# Mutating a helical minibinder against an Enterobacteriaceae acetyltransferase

The site on this acetyltransferase from Enterobacteriaceae posed a problem of mixed chemistry. Built mostly from loops, it set valine, leucine and proline beside charged side chains and exposed backbone, so a binder had to cover greasy surface while accommodating polar groups.

Target sequence: MRHPGSHRRYYRDDVQLGPQVNIYTVSHPINPGHRSTGIEYVQPVTIGDRVWIGGKSVVLPGVKIGNDVVIAAGSVVTRDIPDRVIAGGVPARVLKHIQ

Starting binder, 87 residues: NETEEGRGSPASYKEIREVFKRLFDRLDKAELGDLEEILKSYKKEVKRLRKKYKNIPALMQLIQIYANSFRNDFRRTERELKRKAAQ

This is the structural model for those sequences.
């Protein structure tokens, strides 16, 4: 789905988000305007390659989603999701391994 | 820092996440006899968080999302542990 002027795609190599996906990121740069140090983000959400997140899903702070993952629509992801799975539900759990 | 009235601070999101992480971790390791105490802890923590953040809608929503997810996981865990005990 595409919206003019509001096109939202979260790409890390083939990441696709359905409509109304909410990703809760928590970032707190220690010194956002300073260029001499690295910025540490507290509890980011990370999403691997080739991930599809079905519409109306929610991803909570600090979650890491692996590579080759499908998140069923309407899921609430409260914990890390391993590589090569289909996960879903509230809270999301592994439903099937992909090989 | 962001205003607490509209969005909550990074510290408030961290607190809520850590509370529920501890609750989910306890549930993952639970035996049937642990469930009553885990449920009491859940109710106490949710009540405390809702009271603390009652004026910050975004945090109230986050608490509700975590709480609903925990209740679902608790019920599933309870059913699984009761089934194992009946074998």
């Amino acid at each position: 789905m595409r919206h003019p002027g509001s096109h939202r795609r979260y790409y890390r190599d083939d990441v696709q988000l359905g409509p109304q996906v909410n990703i809760y990121t928590v970032s707190h740069p220690i010194n956002p305007g300073h260029r001499s140090t690295g910025i540490e983000y507290v509890q980011p959400v990370t999403i691997g390659d080739r991930v599809w997140i079905g519409g109306k899903s929610v991803v909570l702070p600090g979650v890491k989603i692996g590579n080759d993952v499908v998140i069923a629509a309407g899921s609430v992801v409260t914990r890390d999701i391993p590589d090569r799975v289909i996960a879903g539900g509230v809270p999301a759990r592994v439903l099937k391994h992909i090989q | 820092n962001e205003t607490e009235e509209g969005r909550g601070s990074p510290a408030s999101y961290k607190e809520i996440r850590e509370v529920f992480k501890r609750l989910f971790d306890r549930l993952d390791k639970a035996e049937l006899g642990d469930l009553e105490e885990i449920l009491k802890s859940y109710k106490k923590e949710v009540k405390r968080l809702r009271k603390k953040y009652k004026n910050i809608p975004a945090l109230m929503q986050l608490i509700q999302i975590y709480a609903n997810s925990f209740r679902n996981d608790f019920r599933r865990t309870e059913r699984e542990l009761k089934r194992k005990a009946a074998q």

Structures and effects alike came from a prediction model, with nothing measured in a lab. Each mutant was compared with the parent sequence, the best design up to that point. Mutations always refer to the binder.

## Leu62Ser

With Leu62Ser, predicted affinity fell sharply. The helix 3 leucine had only grazed target Leu60 and Pro61, and the mutant could not be placed reliably. Even that light nonpolar cover may have been more than a small, polar serine could supply.

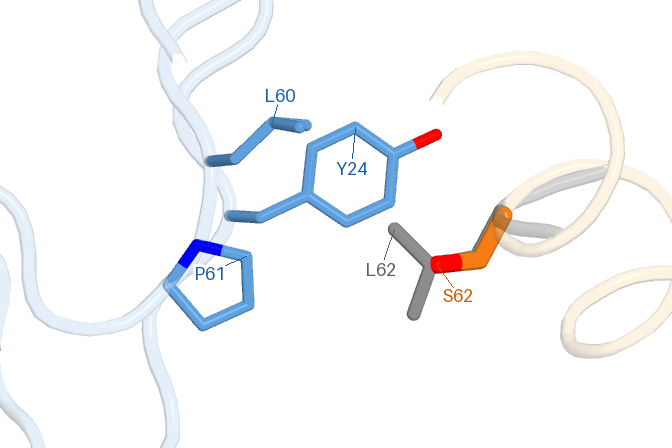
Leu62Ser overlaid on the parent pose near target Tyr24, Leu60 and Pro61, with the old side chain gray, the new one orange and target residues blue. Each close-up shows one of several predicted models, with close polar atoms joined by dashes; the description keeps to bonds found in a majority of the models.

## Tyr66Arg

Tyr66Arg made a far poorer predicted binder. The tyrosine, one turn further along helix 3, had rested against target Leu60. No dependable pose remained, plausibly because a flexible cation had replaced a flat ring on hydrophobic surface.

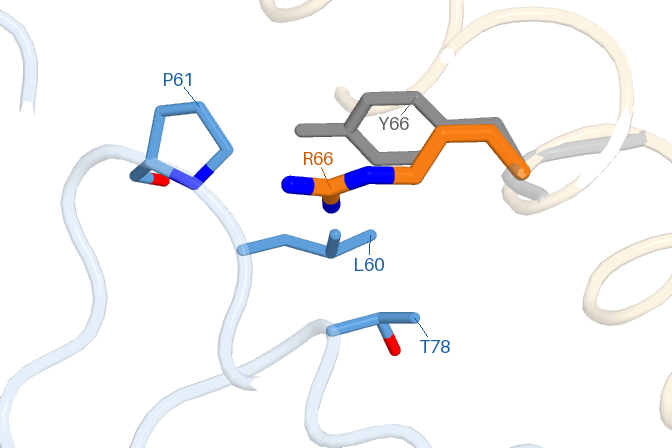
Tyr66Arg overlaid on the parent pose, with target Leu60, Pro61 and Thr78.

## Leu62Lys

The modelled interface deteriorated severely with Leu62Lys. Lysine had length that serine lacked, yet its binding mode was also uncertain. Together, these mutants suggested that target Leu60 and Pro61 favored a nonpolar neighbor.

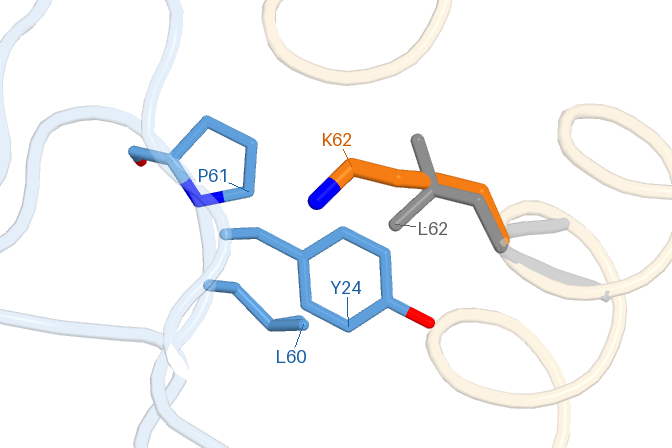
Leu62Lys overlaid on the parent pose, with target Tyr24, Leu60 and Pro61.

## Arg17Val + Leu62Phe

Arg17Val + Leu62Phe ranked far lower. Arg17, in helix 1, had hydrogen-bonded to target Gln43 and the Pro61 backbone while lying against Gln43 and Gly62. Valine could not donate those bonds, and phenylalanine added bulk at position 62. The mutant had no trustworthy pose, and the two effects could not be separated.

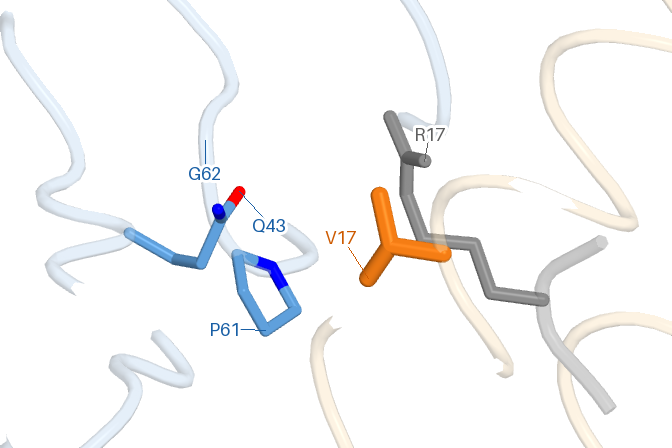
Arg17Val beside target Gln43, Pro61 and Gly62.

## Arg76Leu

Predicted affinity was lower for Arg76Leu. In helix 3, Arg76 had lain against target Arg93 despite their shared charge. Removing the apparent repulsion left the docking uncertain. Arginines can stack their flat guanidinium groups, so the pairing may have been useful.

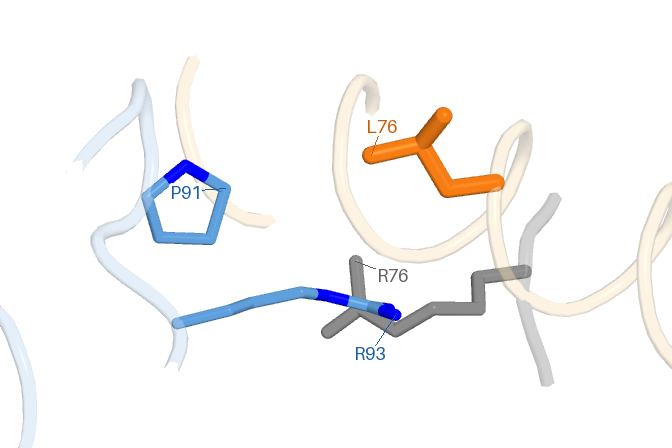
Arg76Leu beside target Pro91 and Arg93.

## Glu18Ala

Glu18Ala left predicted affinity essentially unchanged. Neither side chain at this helix 1 position made lasting contact with the target. Binder Arg17 gained a hydrogen bond to the target Gly62 backbone, without evident benefit.

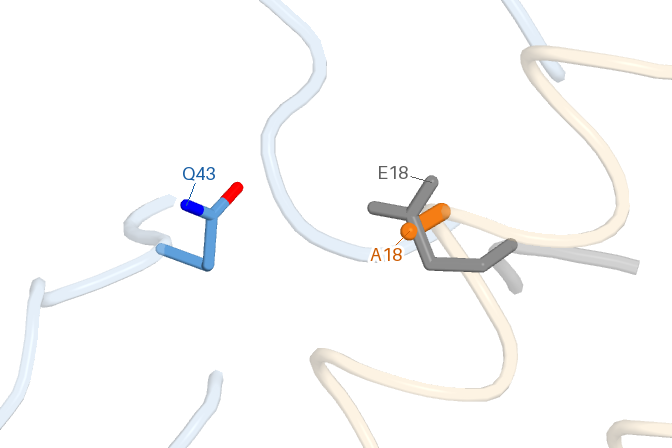
Glu18Ala with target Gln43.

## Asn1Phe

Asn1Phe ranked about level with the parent sequence. Asparagine in the terminal loop had no persistent partner, whereas phenylalanine reached target His34. A contact from a presumably mobile chain end seemed to add little, and the mutation was not kept.

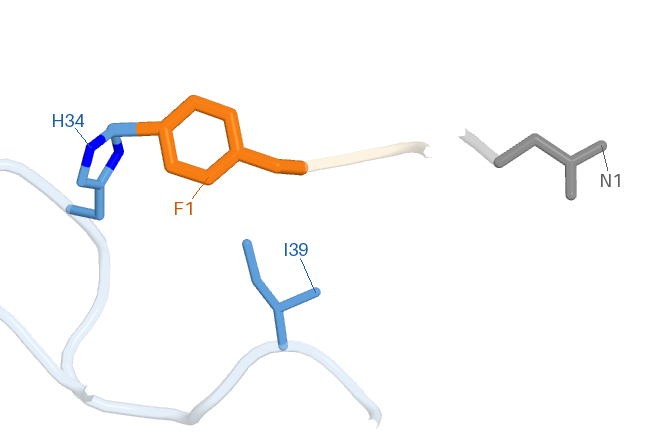
Asn1Phe with target His34 and Ile39, the parent binder overlaid on the new pose.

## Arg17Phe

Arg17Phe caused a steep fall in predicted affinity. The ring could not reproduce arginine's hydrogen bonds to target Gln43 and Pro61, and no reliable complex emerged. Like the earlier valine mutant, it was consistent with a need for a long polar side chain here.

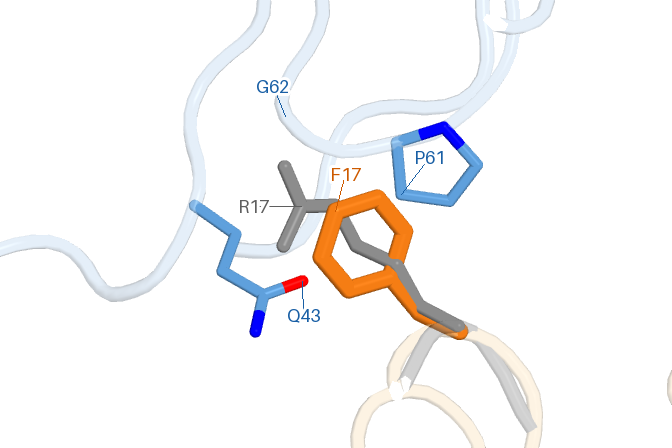
Arg17Phe overlaid on the parent pose, with target Gln43, Pro61 and Gly62.

## Glu18Lys

The modelled interface held steady with Glu18Lys. Lysine stayed clear of the target, as glutamate had, and binder Arg17 again bonded to the target Gly62 backbone. Position 18 thus appeared indifferent to charge, and glutamate was retained.

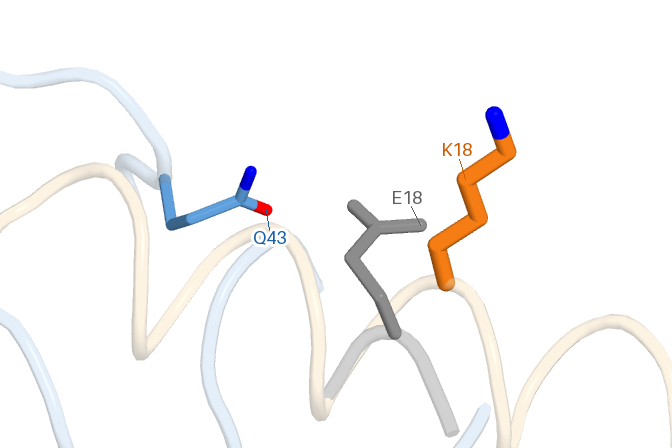
Glu18Lys with target Gln43.

## Asp28Ala

Asp28Ala was a poorer predicted binder. The helix 1 aspartate had formed a salt bridge with target Arg79. Alanine offered no counter-charge and the pose became doubtful, suggesting that the ion pair helped locate the helix.

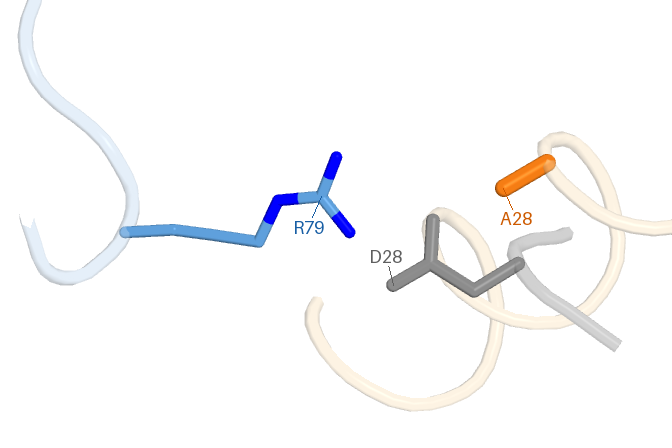
Asp28Ala beside target Arg79.

## Asn72Val

Predicted affinity fell with Asn72Val. The helix 3 asparagine had hydrogen-bonded to the backbone of target Val90, and the mutant found no secure placement. Valine's lack of a polar group was a likely cause, though its branched shape also suits helices poorly.

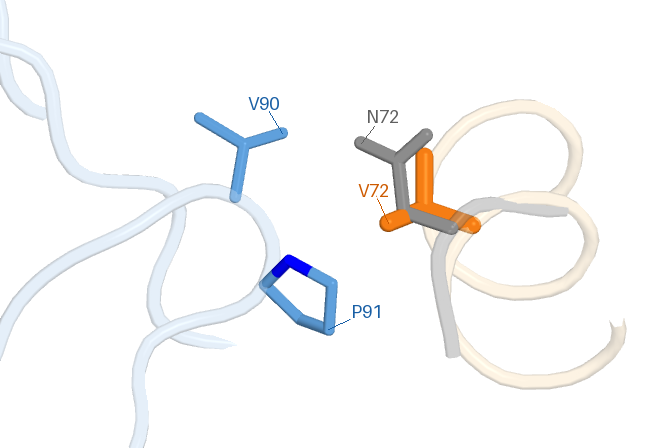
Asn72Val beside target Val90 and Pro91.

## Phe24Leu + Asp25Asn

The modelled interface improved with Phe24Leu + Asp25Asn, both in helix 1. Phe24 had leaned on target Thr78, while Leu24 met target Arg79. Position 25 had no stable contact before or after. Leucine may have fitted the arginine's aliphatic stem, but neither mutation was tested alone. The pair was carried forward.

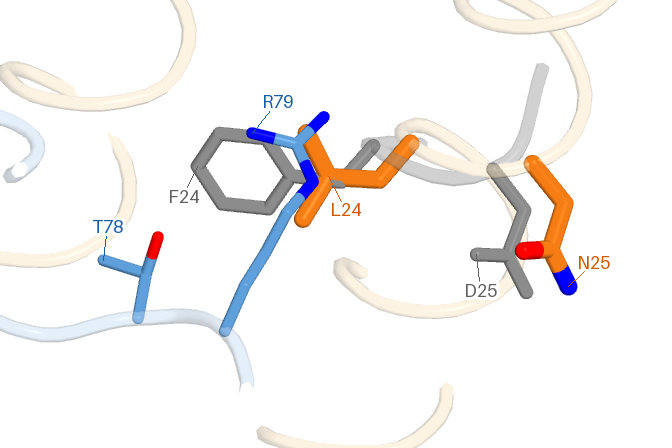
Phe24Leu + Asp25Asn beside target Thr78 and Arg79.

## Ser69Ala

Predicted affinity rose with Ser69Ala. In helix 3, serine had touched target Pro91, and alanine touched both Val90 and Pro91. A helix-favoring methyl group probably suited this nonpolar loop better than a hydroxyl.

Nearby, binder Asn25 gained a hydrogen bond to target Arg79, and binder Tyr13 and Tyr66 reached target Gln43 and Thr78, respectively. Binder Arg17 stopped packing against target Pro61, binder Leu62 left target Tyr24, and binder Asp73 lost a salt bridge to target Arg79. This mutant became the parent sequence.

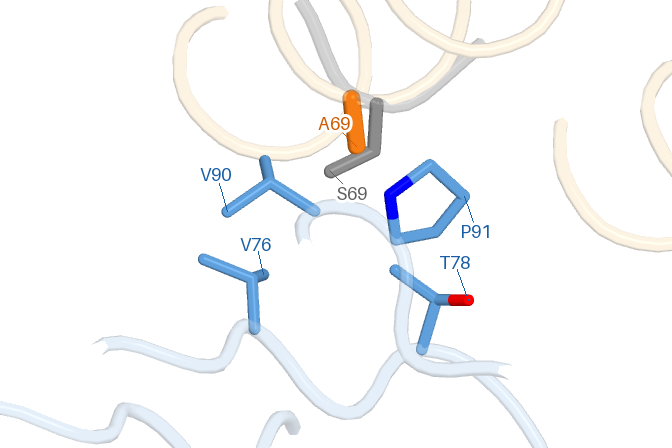
Ser69Ala beside target Val76, Thr78, Val90 and Pro91.

## Lys21Val

Lys21Val was a far better predicted binder. The helix 1 lysine had lacked a regular partner, whereas valine nestled against target Arg79. The swap plausibly both removed a positive charge near that arginine and covered its stem. The binder's Ala58 backbone gained a hydrogen bond to target Tyr24 and binder Leu62 returned to that ring, while binder Tyr13 left target Gln43. Val21 was kept.

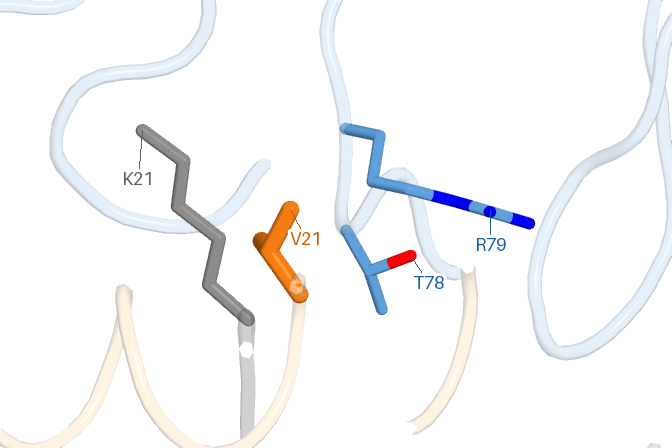
Lys21Val beside target Thr78 and Arg79.

## Asp73Ile

Asp73Ile ranked far below the parent sequence. The helix 3 aspartate had touched target Pro91 and formed a salt bridge with target Arg93. Isoleucine instead met target Val76 and Val90, and the binder shifted. Binder Val21 and Leu24 lost target Arg79, and binder Tyr13 traded target Val26 for Gln43. New contacts from binder Val21 to target Thr78 and binder Asn25 to target Pro91 did not compensate. The salt bridge had probably helped hold the helices in register.

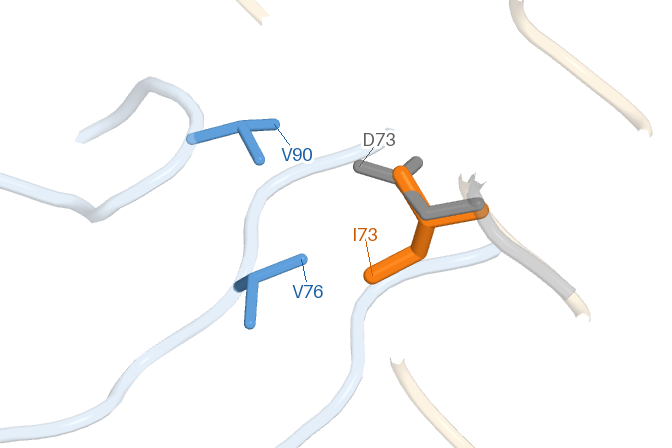
Asp73Ile with target Val76 and Val90, the parent binder overlaid on the new pose.

## Asn1Ser

Asn1Ser made no appreciable difference to predicted affinity. Neither residue engaged the target consistently from the terminal loop, and asparagine stayed.

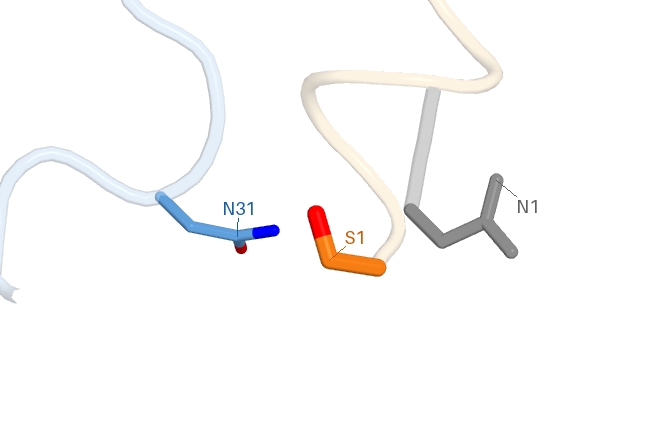
Asn1Ser with target Asn31, the parent binder overlaid on the new pose.

## The resulting design

The best design carried Lys21Val + Phe24Leu + Asp25Asn + Ser69Ala. It ranked far higher than the start, and its interface was predicted with confidence.

Final sequence: NETEEGRGSPASYKEIREVFVRLLNRLDKAELGDLEEILKSYKKEVKRLRKKYKNIPALMQLIQIYANAFRNDFRRTERELKRKAAQ

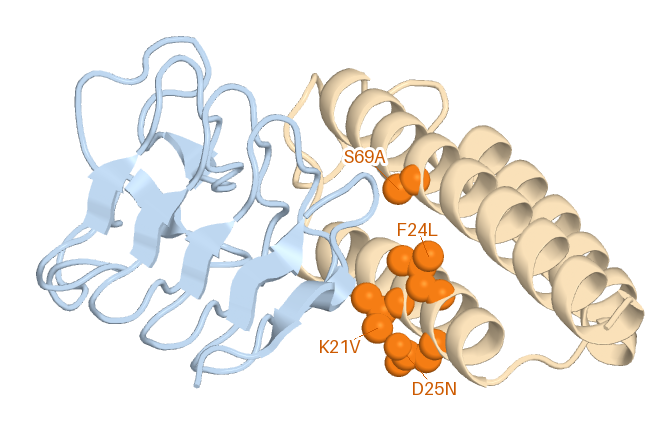
The whole final complex, with the target pale blue, the binder pale orange and side chains that differ from the start as orange spheres.

## What this target wanted from a binder

The predictions favored nonpolar cover from helix 3: Leu62 and Tyr66 over the target patch around Leu60, and a small Ala69 against target Pro91. Binder Ile65 on target Tyr24 and Leu60, and binder Tyr13 on target Val26 and Val42, extended that cover but were never varied.

Around target Arg79, the favored arrangement was a compact, uncharged Val21, with Leu24 and Asn25 supported only as a pair. Acidic binder residues Asp28 and Asp73 matched the target's arginines, both reaching Arg93 in the final model. The predictions also favored keeping binder Arg17, which ended in a salt bridge with target Asp80, binder Asn72 for its bond to the target Val90 backbone, and binder Arg76 against target Arg93.

Binder positions 1 and 18 tolerated the changes tried. The changes to avoid were polar or charged replacements at 62 and 66, lysine at 21, and hydrophobic replacements at 17, 28, 72, 73 or 76.